The target is a DUF1491 domain-containing protein from Rhodobacterales, and the sequence may be one domain of it: MSEIGMTLSRLSSDSWISSYRQHLQLEGIPFYILKKGNSVAGSILIKVSMSGDLAKVYHNVLDAKGDSNWDVLIEGNHEEIDKSLERQISFDSDLWLLEVEEKEGKCLLDKPFLKRG
The binder is an antibody Fv with a heavy chain (HC) and a light chain (LC), each numbered sequentially as shown, and the starting design is: VH: DVQLQESGPSLVKPSQTLSLTCSVTGDSIRFIPWSWIRKFPGNRLEYMGYVTPTGSAIYNPSLKSRISITRDTSKNQYYLDLNSVTTEDTATYYCANKNLKYWGQGTLVTVSA VL: DIVLTQSPATLSVTPGNSVSLSCRASQSVGAGLHWYQQKSHESPRLLIKYADQLVSGIPSRFRGRGRGTRFRLSINSVETEDFGMYFCQQSLLSIKTFGGGTKLEIK
Complex structures and binding outcomes alike are computed, the latter judged from the predicted interfaces; nothing here is measured.

Against the target, the HC K98→S + LC L92→Q variant is predicted to perform worse than the starting design, which stays as the working design. HC K98, in CDR-H3, lies at the edge of the interface near target H59, and S98 makes no steady contact. LC L92, in CDR-L3, rests on target R10 and L62; Q92 keeps both neighbors and adds an H-bond to R10. Elsewhere, HC N99 loses its H-bond to target D92, and HC K101 loses its H-bond to the backbone of S90. A polar side chain probably suits L62 less well than leucine does, but the two substitutions are not separated.

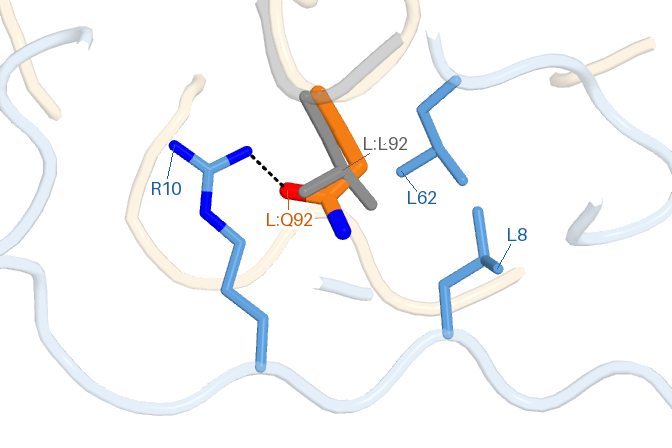
LC L92→Q beside target residues L8, R10 and L62, with the old side chain in gray, the new one in orange and the target in blue. The close-ups each come from a single predicted structure, whose polar contacts are dashed; the text counts only contacts that most of the models share.

The binder bearing HC P53→L + LC Y50→R is predicted to engage the target less tightly than the working design does, and it is not carried forward. HC P53, in CDR-H2, packs against target L73 and I74; L53 keeps both contacts and adds a backbone-backbone H-bond with L73. LC Y50, in CDR-L2, covers target N38, A41 and D94. R50 gives up the contact with N38 but gains a salt bridge with D94 and an H-bond to the backbone of A41. HC V2 and D27 also lose their contacts with target F91. The new salt bridge may add little because LC K49 already pairs with D94.

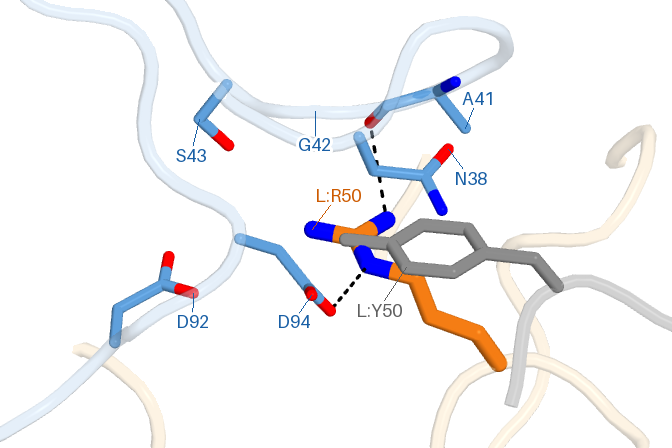
LC Y50→R with target residues N38, A41, G42, S43, D92 and D94.

Consider HC D27→E + HC F31→Q. Relative to the working design, the predicted affinity of this binder is neither raised nor lowered, and the working design stands. Both positions are in CDR-H1. E27 retains the salt bridge with target R87 and the contact with F91, as expected when one acid replaces another. Q31 is a greater change: F31 packs on target K83, S84 and R87, whereas Q31 touches only S84 and keeps one of two backbone H-bonds, the one to Q88. The contacts do not show why this loss carries no predicted cost.

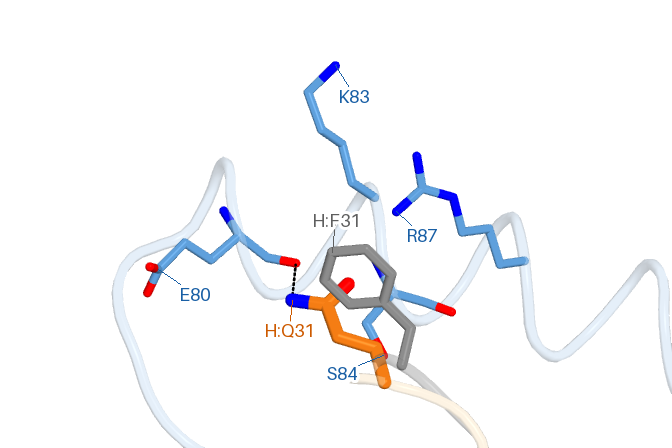
HC F31→Q with target residues E80, K83, S84 and R87.

As a result of LC L93→N, predicted affinity holds, and the working design is unchanged. L93, in CDR-L3, packs on target L62, D63 and A64, while the smaller, polar N93 reaches only L62. Nearby, LC S94 loses its backbone-backbone H-bond with L62, and LC Q53 loses its H-bond to N38. LC A31 gains a contact with V40. Position 93 therefore appears tolerant of a polar residue, perhaps because its neighbors carry more of the contact.

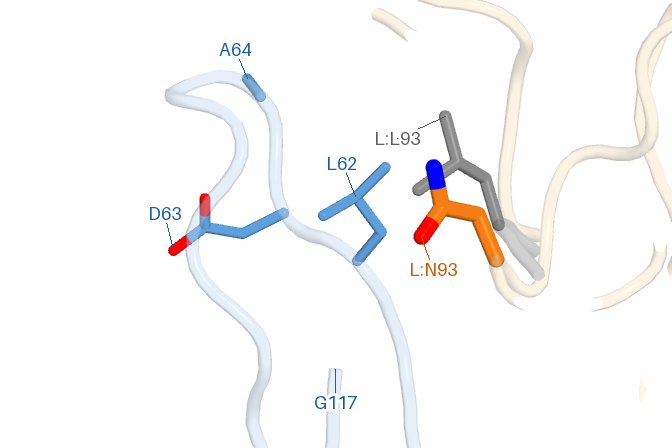
LC L93→N with target residues L62, D63, A64 and G117.

Against the target, the HC D27→L + LC G30→Y variant is predicted to perform far worse than the working design, and it is dropped. HC D27 forms a salt bridge with target R87, which leucine, having no charge, cannot replace. LC G30, in CDR-L1, has no steady contact with the target before the change. The model gives no reliable placement for this variant, so its new contacts cannot be read. Loss of the acidic group is a likely contributor, but the bulky Y30 may also matter.

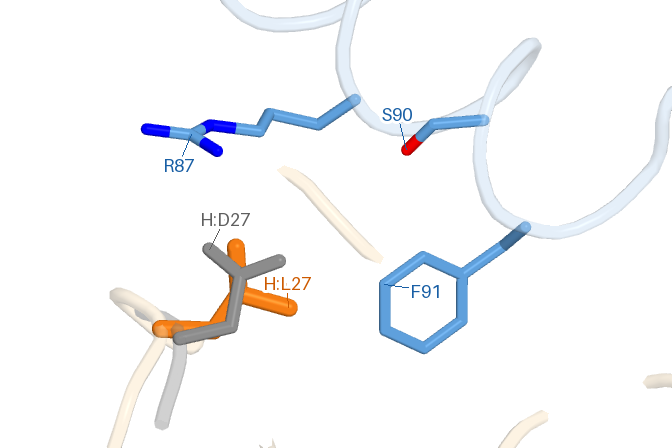
HC D27→L with target residues R87, S90 and F91.

The binder bearing HC T54→V is predicted to engage the target more tightly than the working design does, and V54 is carried forward. Position 54, in CDR-H2, lies against a target strand. T54 packs on L73 and shares a backbone-backbone H-bond with it. V54 keeps both interactions and extends its packing to V72 and I74. The likely reason is polarity: valine is similar in size to threonine but lacks the hydroxyl, which suits these nonpolar neighbors. Because this is the only substitution, the predicted gain belongs to it.

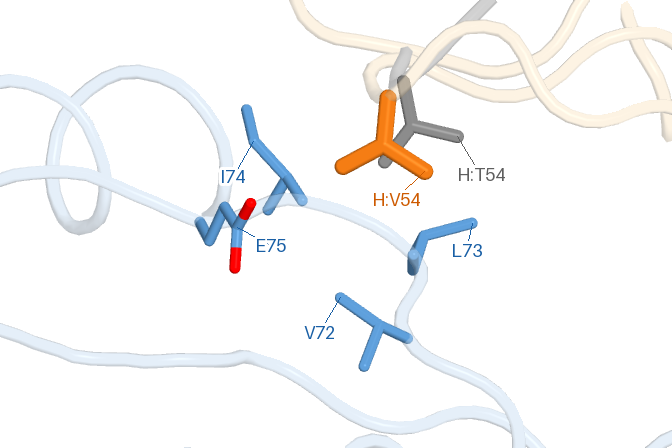
HC T54→V with target residues V72, L73, I74 and E75.

Consider HC N97→S + LC Y50→R. Relative to the working design, the predicted affinity of this binder is lowered, and neither substitution is kept. HC N97, in CDR-H3, packs on target F91, and the smaller S97 still does. LC R50 retains the contacts of Y50 with N38, A41 and D94, and adds a salt bridge with D94 and an H-bond to the backbone of A41. LC Q53 loses its H-bond to N38. More listed contacts thus accompany a poorer prediction; a second positive charge beside LC K49 may be unwelcome, though S97 could share the blame.

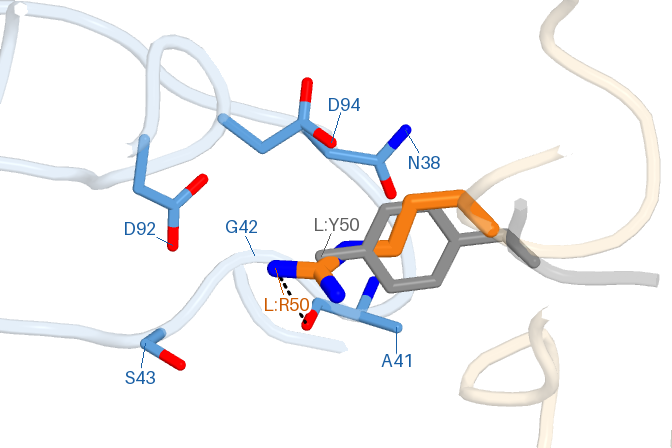
LC Y50→R with target residues N38, A41, G42, S43, D92 and D94.

As a result of HC P53→E + HC Y102→R, predicted affinity decreases by a large margin, and the working design remains in place. E53 keeps the contact with target L73 and gains an H-bond to Q88, but loses I74. In CDR-H3, R102 still packs on F91, though without the aromatic ring of Y102. HC F31 also loses its backbone H-bonds to S84 and Q88, while HC K101 gains a salt bridge with D94. Placing charge where P53 and Y102 meet nonpolar target side chains is a plausible cause, but their shares cannot be divided.

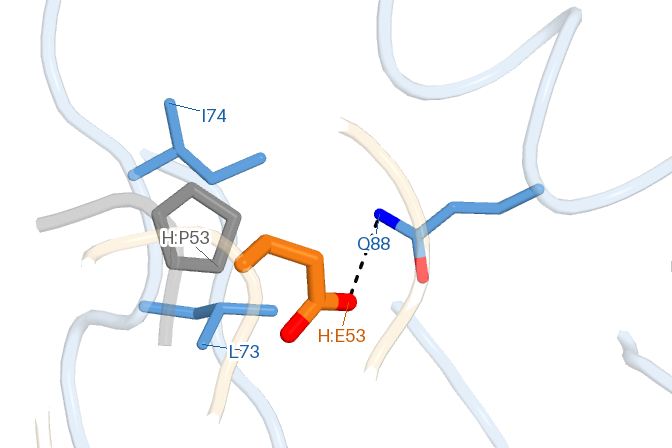
HC P53→E with target residues L73, I74 and Q88.

Against the target, the HC N97→R variant is predicted to perform far worse than the working design, and N97 is retained. R97 still packs on target F91, but its surroundings change: HC W34 loses contact with F91, HC N99 no longer packs on D92, and HC K101 loses its H-bond to the backbone of S90. The long, charged arginine is probably too large for this place in CDR-H3. Here a single substitution accounts for the whole predicted loss.

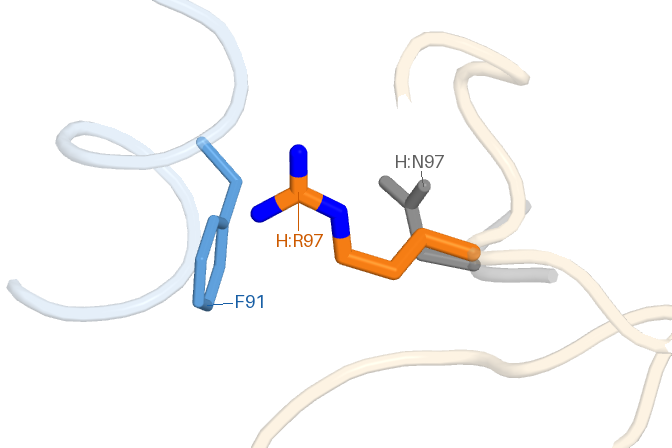
HC N97→R with target residue F91.

The binder bearing HC F31→W + LC G30→D is predicted to engage the target more tightly than the working design does, and both substitutions are carried forward. HC W31 keeps the packing of F31 on target K83, S84 and R87 and adds E80. It retains the backbone H-bond to S84 but not the one to Q88. LC D30 gains a contact with V40, where G30 had none, while LC Q53 loses its H-bond to N38. The larger aromatic surface of tryptophan may explain the gain, but the contribution of D30 is not isolated.

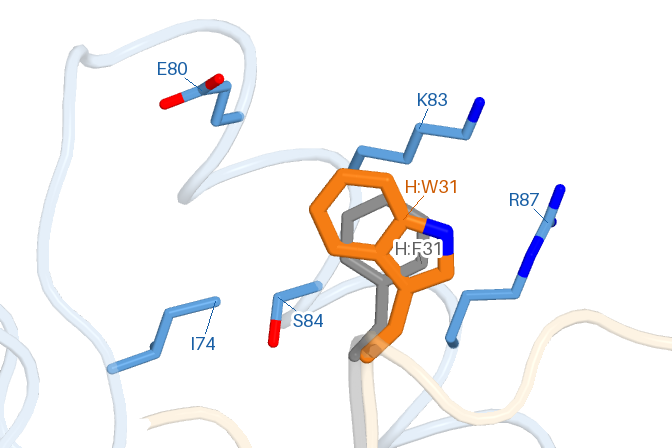
HC F31→W with target residues I74, E80, K83, S84 and R87.

Consider LC S28→G + LC Y50→L. Relative to the working design, the predicted affinity of this binder is neither raised nor lowered, so the working design is kept. Position 28, in CDR-L1, has no steady target contact with either residue. L50 still packs on target N38 and D94 but loses A41, and LC K49 gains an H-bond to S93. The aromatic ring of Y50 therefore does not seem essential, and an uncharged leucine may avoid the crowding of positive charge that arginine brings.

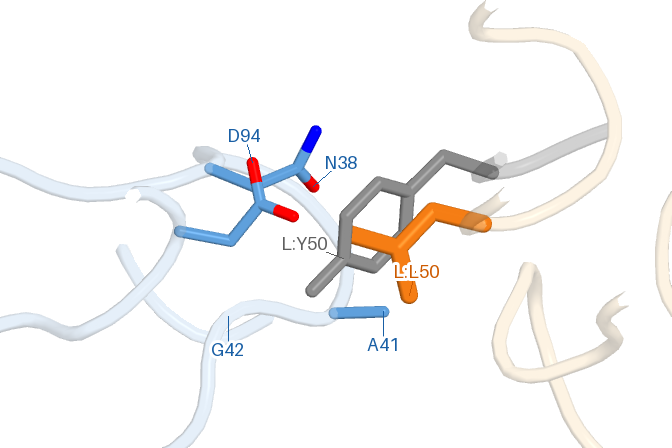
LC Y50→L with target residues N38, A41, G42 and D94.

As a result of LC Q53→H, predicted affinity holds, and Q53 stays. In the working design this CDR-L2 residue makes only marginal contact with target N38, its earlier H-bond having gone when W31 and D30 came in. H53 has the same slight contact. With so little at stake on either side, the flat result is unsurprising.

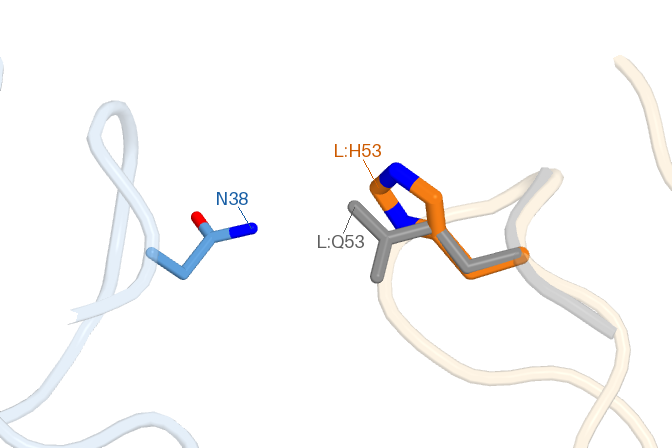
LC Q53→H with target residue N38.

Against the target, the LC S28→K + LC S94→Y variant is predicted to perform worse than the working design, which is retained. LC S94, in CDR-L3, makes side-chain H-bonds to the backbone of target N60 and L62, packs on V61 and shares a backbone-backbone H-bond with L62. Y94 preserves that last bond and packs on V61, L62 and D63, but loses the side-chain H-bonds. K28 gains a backbone H-bond to R10. The bulk of tyrosine probably displaces a compact polar fit, although K28 also places a positive charge near R10.

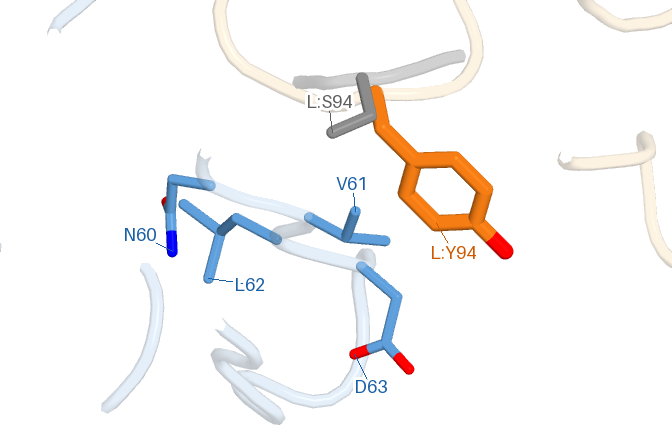
LC S94→Y with target residues N60, V61, L62 and D63.

The binder bearing HC D27→E + HC T52→V is predicted to engage the target more tightly than the working design does, and both substitutions are carried forward. E27 keeps the salt bridge with target R87 and adds packing on F91. In CDR-H2, V52 packs on L73 as T52 did. HC V54 gives up its contacts with V72 and I74 but stays on L73, and HC Y50 loses an H-bond to H59. A less polar residue facing L73 may help, but the pair was tested together and the gain cannot be assigned.

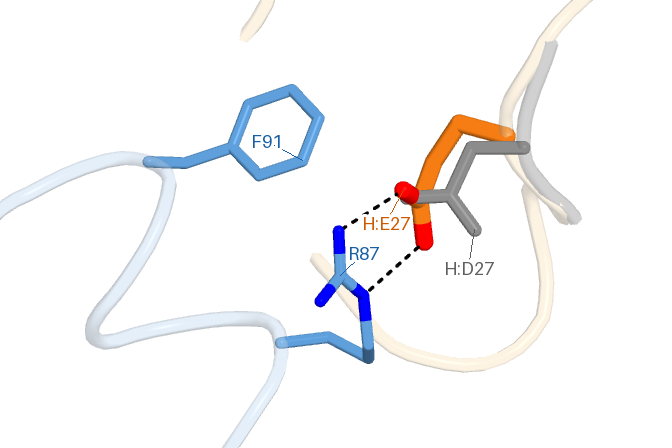
HC D27→E with target residues R87 and F91.

Consider LC A31→T. Relative to the working design, the predicted affinity of this binder is neither raised nor lowered, and A31 remains. Both residues, in CDR-L1, only graze target V40, so a small change in size and polarity has little to act on.

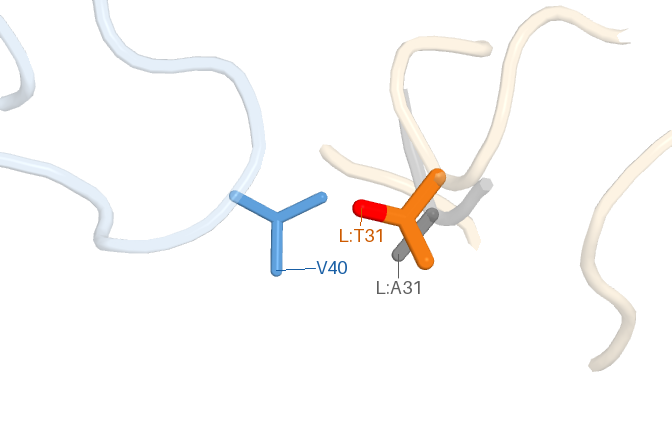
LC A31→T with target residue V40.

As a result of HC V52→W + LC A31→F, predicted affinity decreases by a large margin, and neither substitution is kept. HC W52 holds the contact with target L73 and adds H59, but HC Y50 loses its own contact with H59. LC F31 packs on V40, and LC D30 loses its place there. In both cases the new side chain gains a contact that a neighbor gives up. Excess bulk is the likely problem, though which position suffers more is unknown.

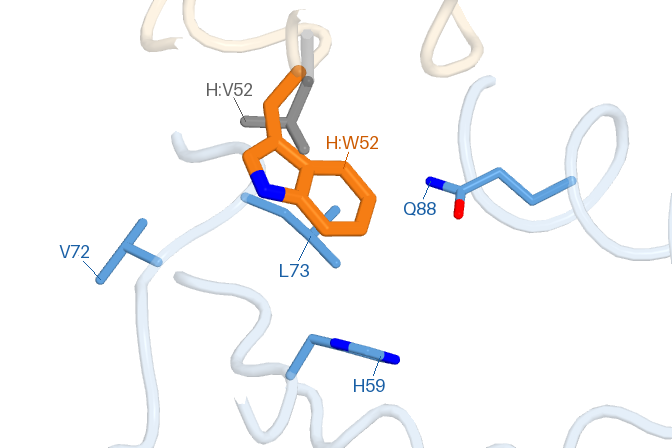
HC V52→W with target residues H59, V72, L73 and Q88.

Against the target, the HC Y102→G + LC S94→T variant is predicted to perform worse than the working design, which again stands. G102 has no side chain and loses the contact of Y102 with target F91; HC W34 loses F91 as well, and HC K101 loses its H-bond to the backbone of S90. LC T94 keeps its packing on V61 and both kinds of H-bond with L62, but not the H-bond to the backbone of N60. The missing aromatic ring is the more obvious deficit, without proof that it acts alone.

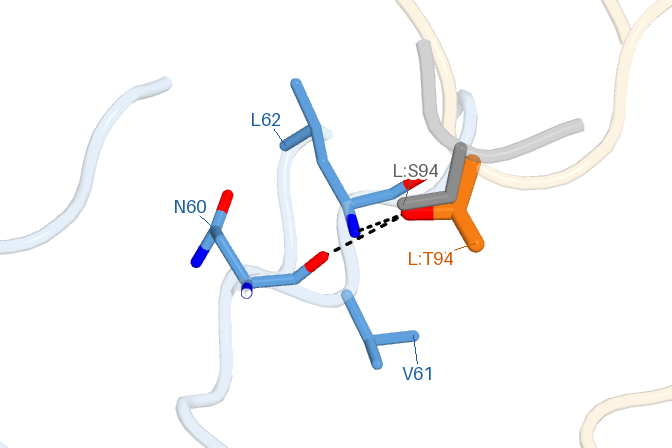
LC S94→T with target residues N60, V61 and L62.

The best design overall is therefore the one carrying HC D27→E, F31→W, T52→V and T54→V with LC G30→D, and it is predicted to bind far better than the starting design: VH: DVQLQESGPSLVKPSQTLSLTCSVTGESIRWIPWSWIRKFPGNRLEYMGYVVPVGSAIYNPSLKSRISITRDTSKNQYYLDLNSVTTEDTATYYCANKNLKYWGQGTLVTVSA VL: DIVLTQSPATLSVTPGNSVSLSCRASQSVDAGLHWYQQKSHESPRLLIKYADQLVSGIPSRFRGRGRGTRFRLSINSVETEDFGMYFCQQSLLSIKTFGGGTKLEIK

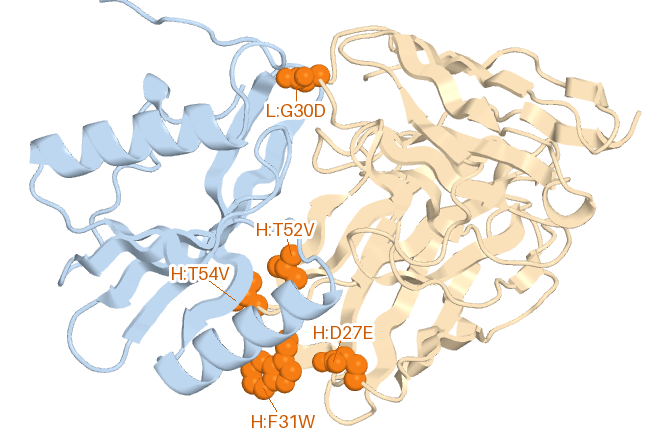
The whole final complex, with the target in pale blue, the binder in pale orange and the side chains that differ from the start as orange spheres.

The predictions favor a binder that meets three features of this target. The first is the helix bearing E80, K83, S84 and R87. HC position 27 calls for an acid to pair with R87: glutamate is accepted in both trials, while leucine appears in a variant that fails badly. HC position 31 seems to reward a broad aromatic, though tryptophan was tried only alongside LC D30, and glutamine carried no predicted penalty.

The second is the strand around L73. HC position 54 favors valine, the clearest lesson because it was tested alone. Valine also appears suitable at HC 52, where tryptophan is probably too large. HC P53 is best left alone, since leucine and glutamate both came with losses, each beside another change.

The third is F91 and its surroundings. HC N97 should not become arginine, and HC Y102 is best kept aromatic, though its replacements were never tested singly. On the light chain, S94 appears to favor a small side chain that can H-bond to the backbone of N60 and L62. LC Y50 tolerates leucine, but arginine accompanies a loss both times despite its salt bridge with D94. LC positions 53 and 93, and small residues at 31, offer little predicted leverage. Across the interface, an added contact is not in itself a sign of stronger predicted binding.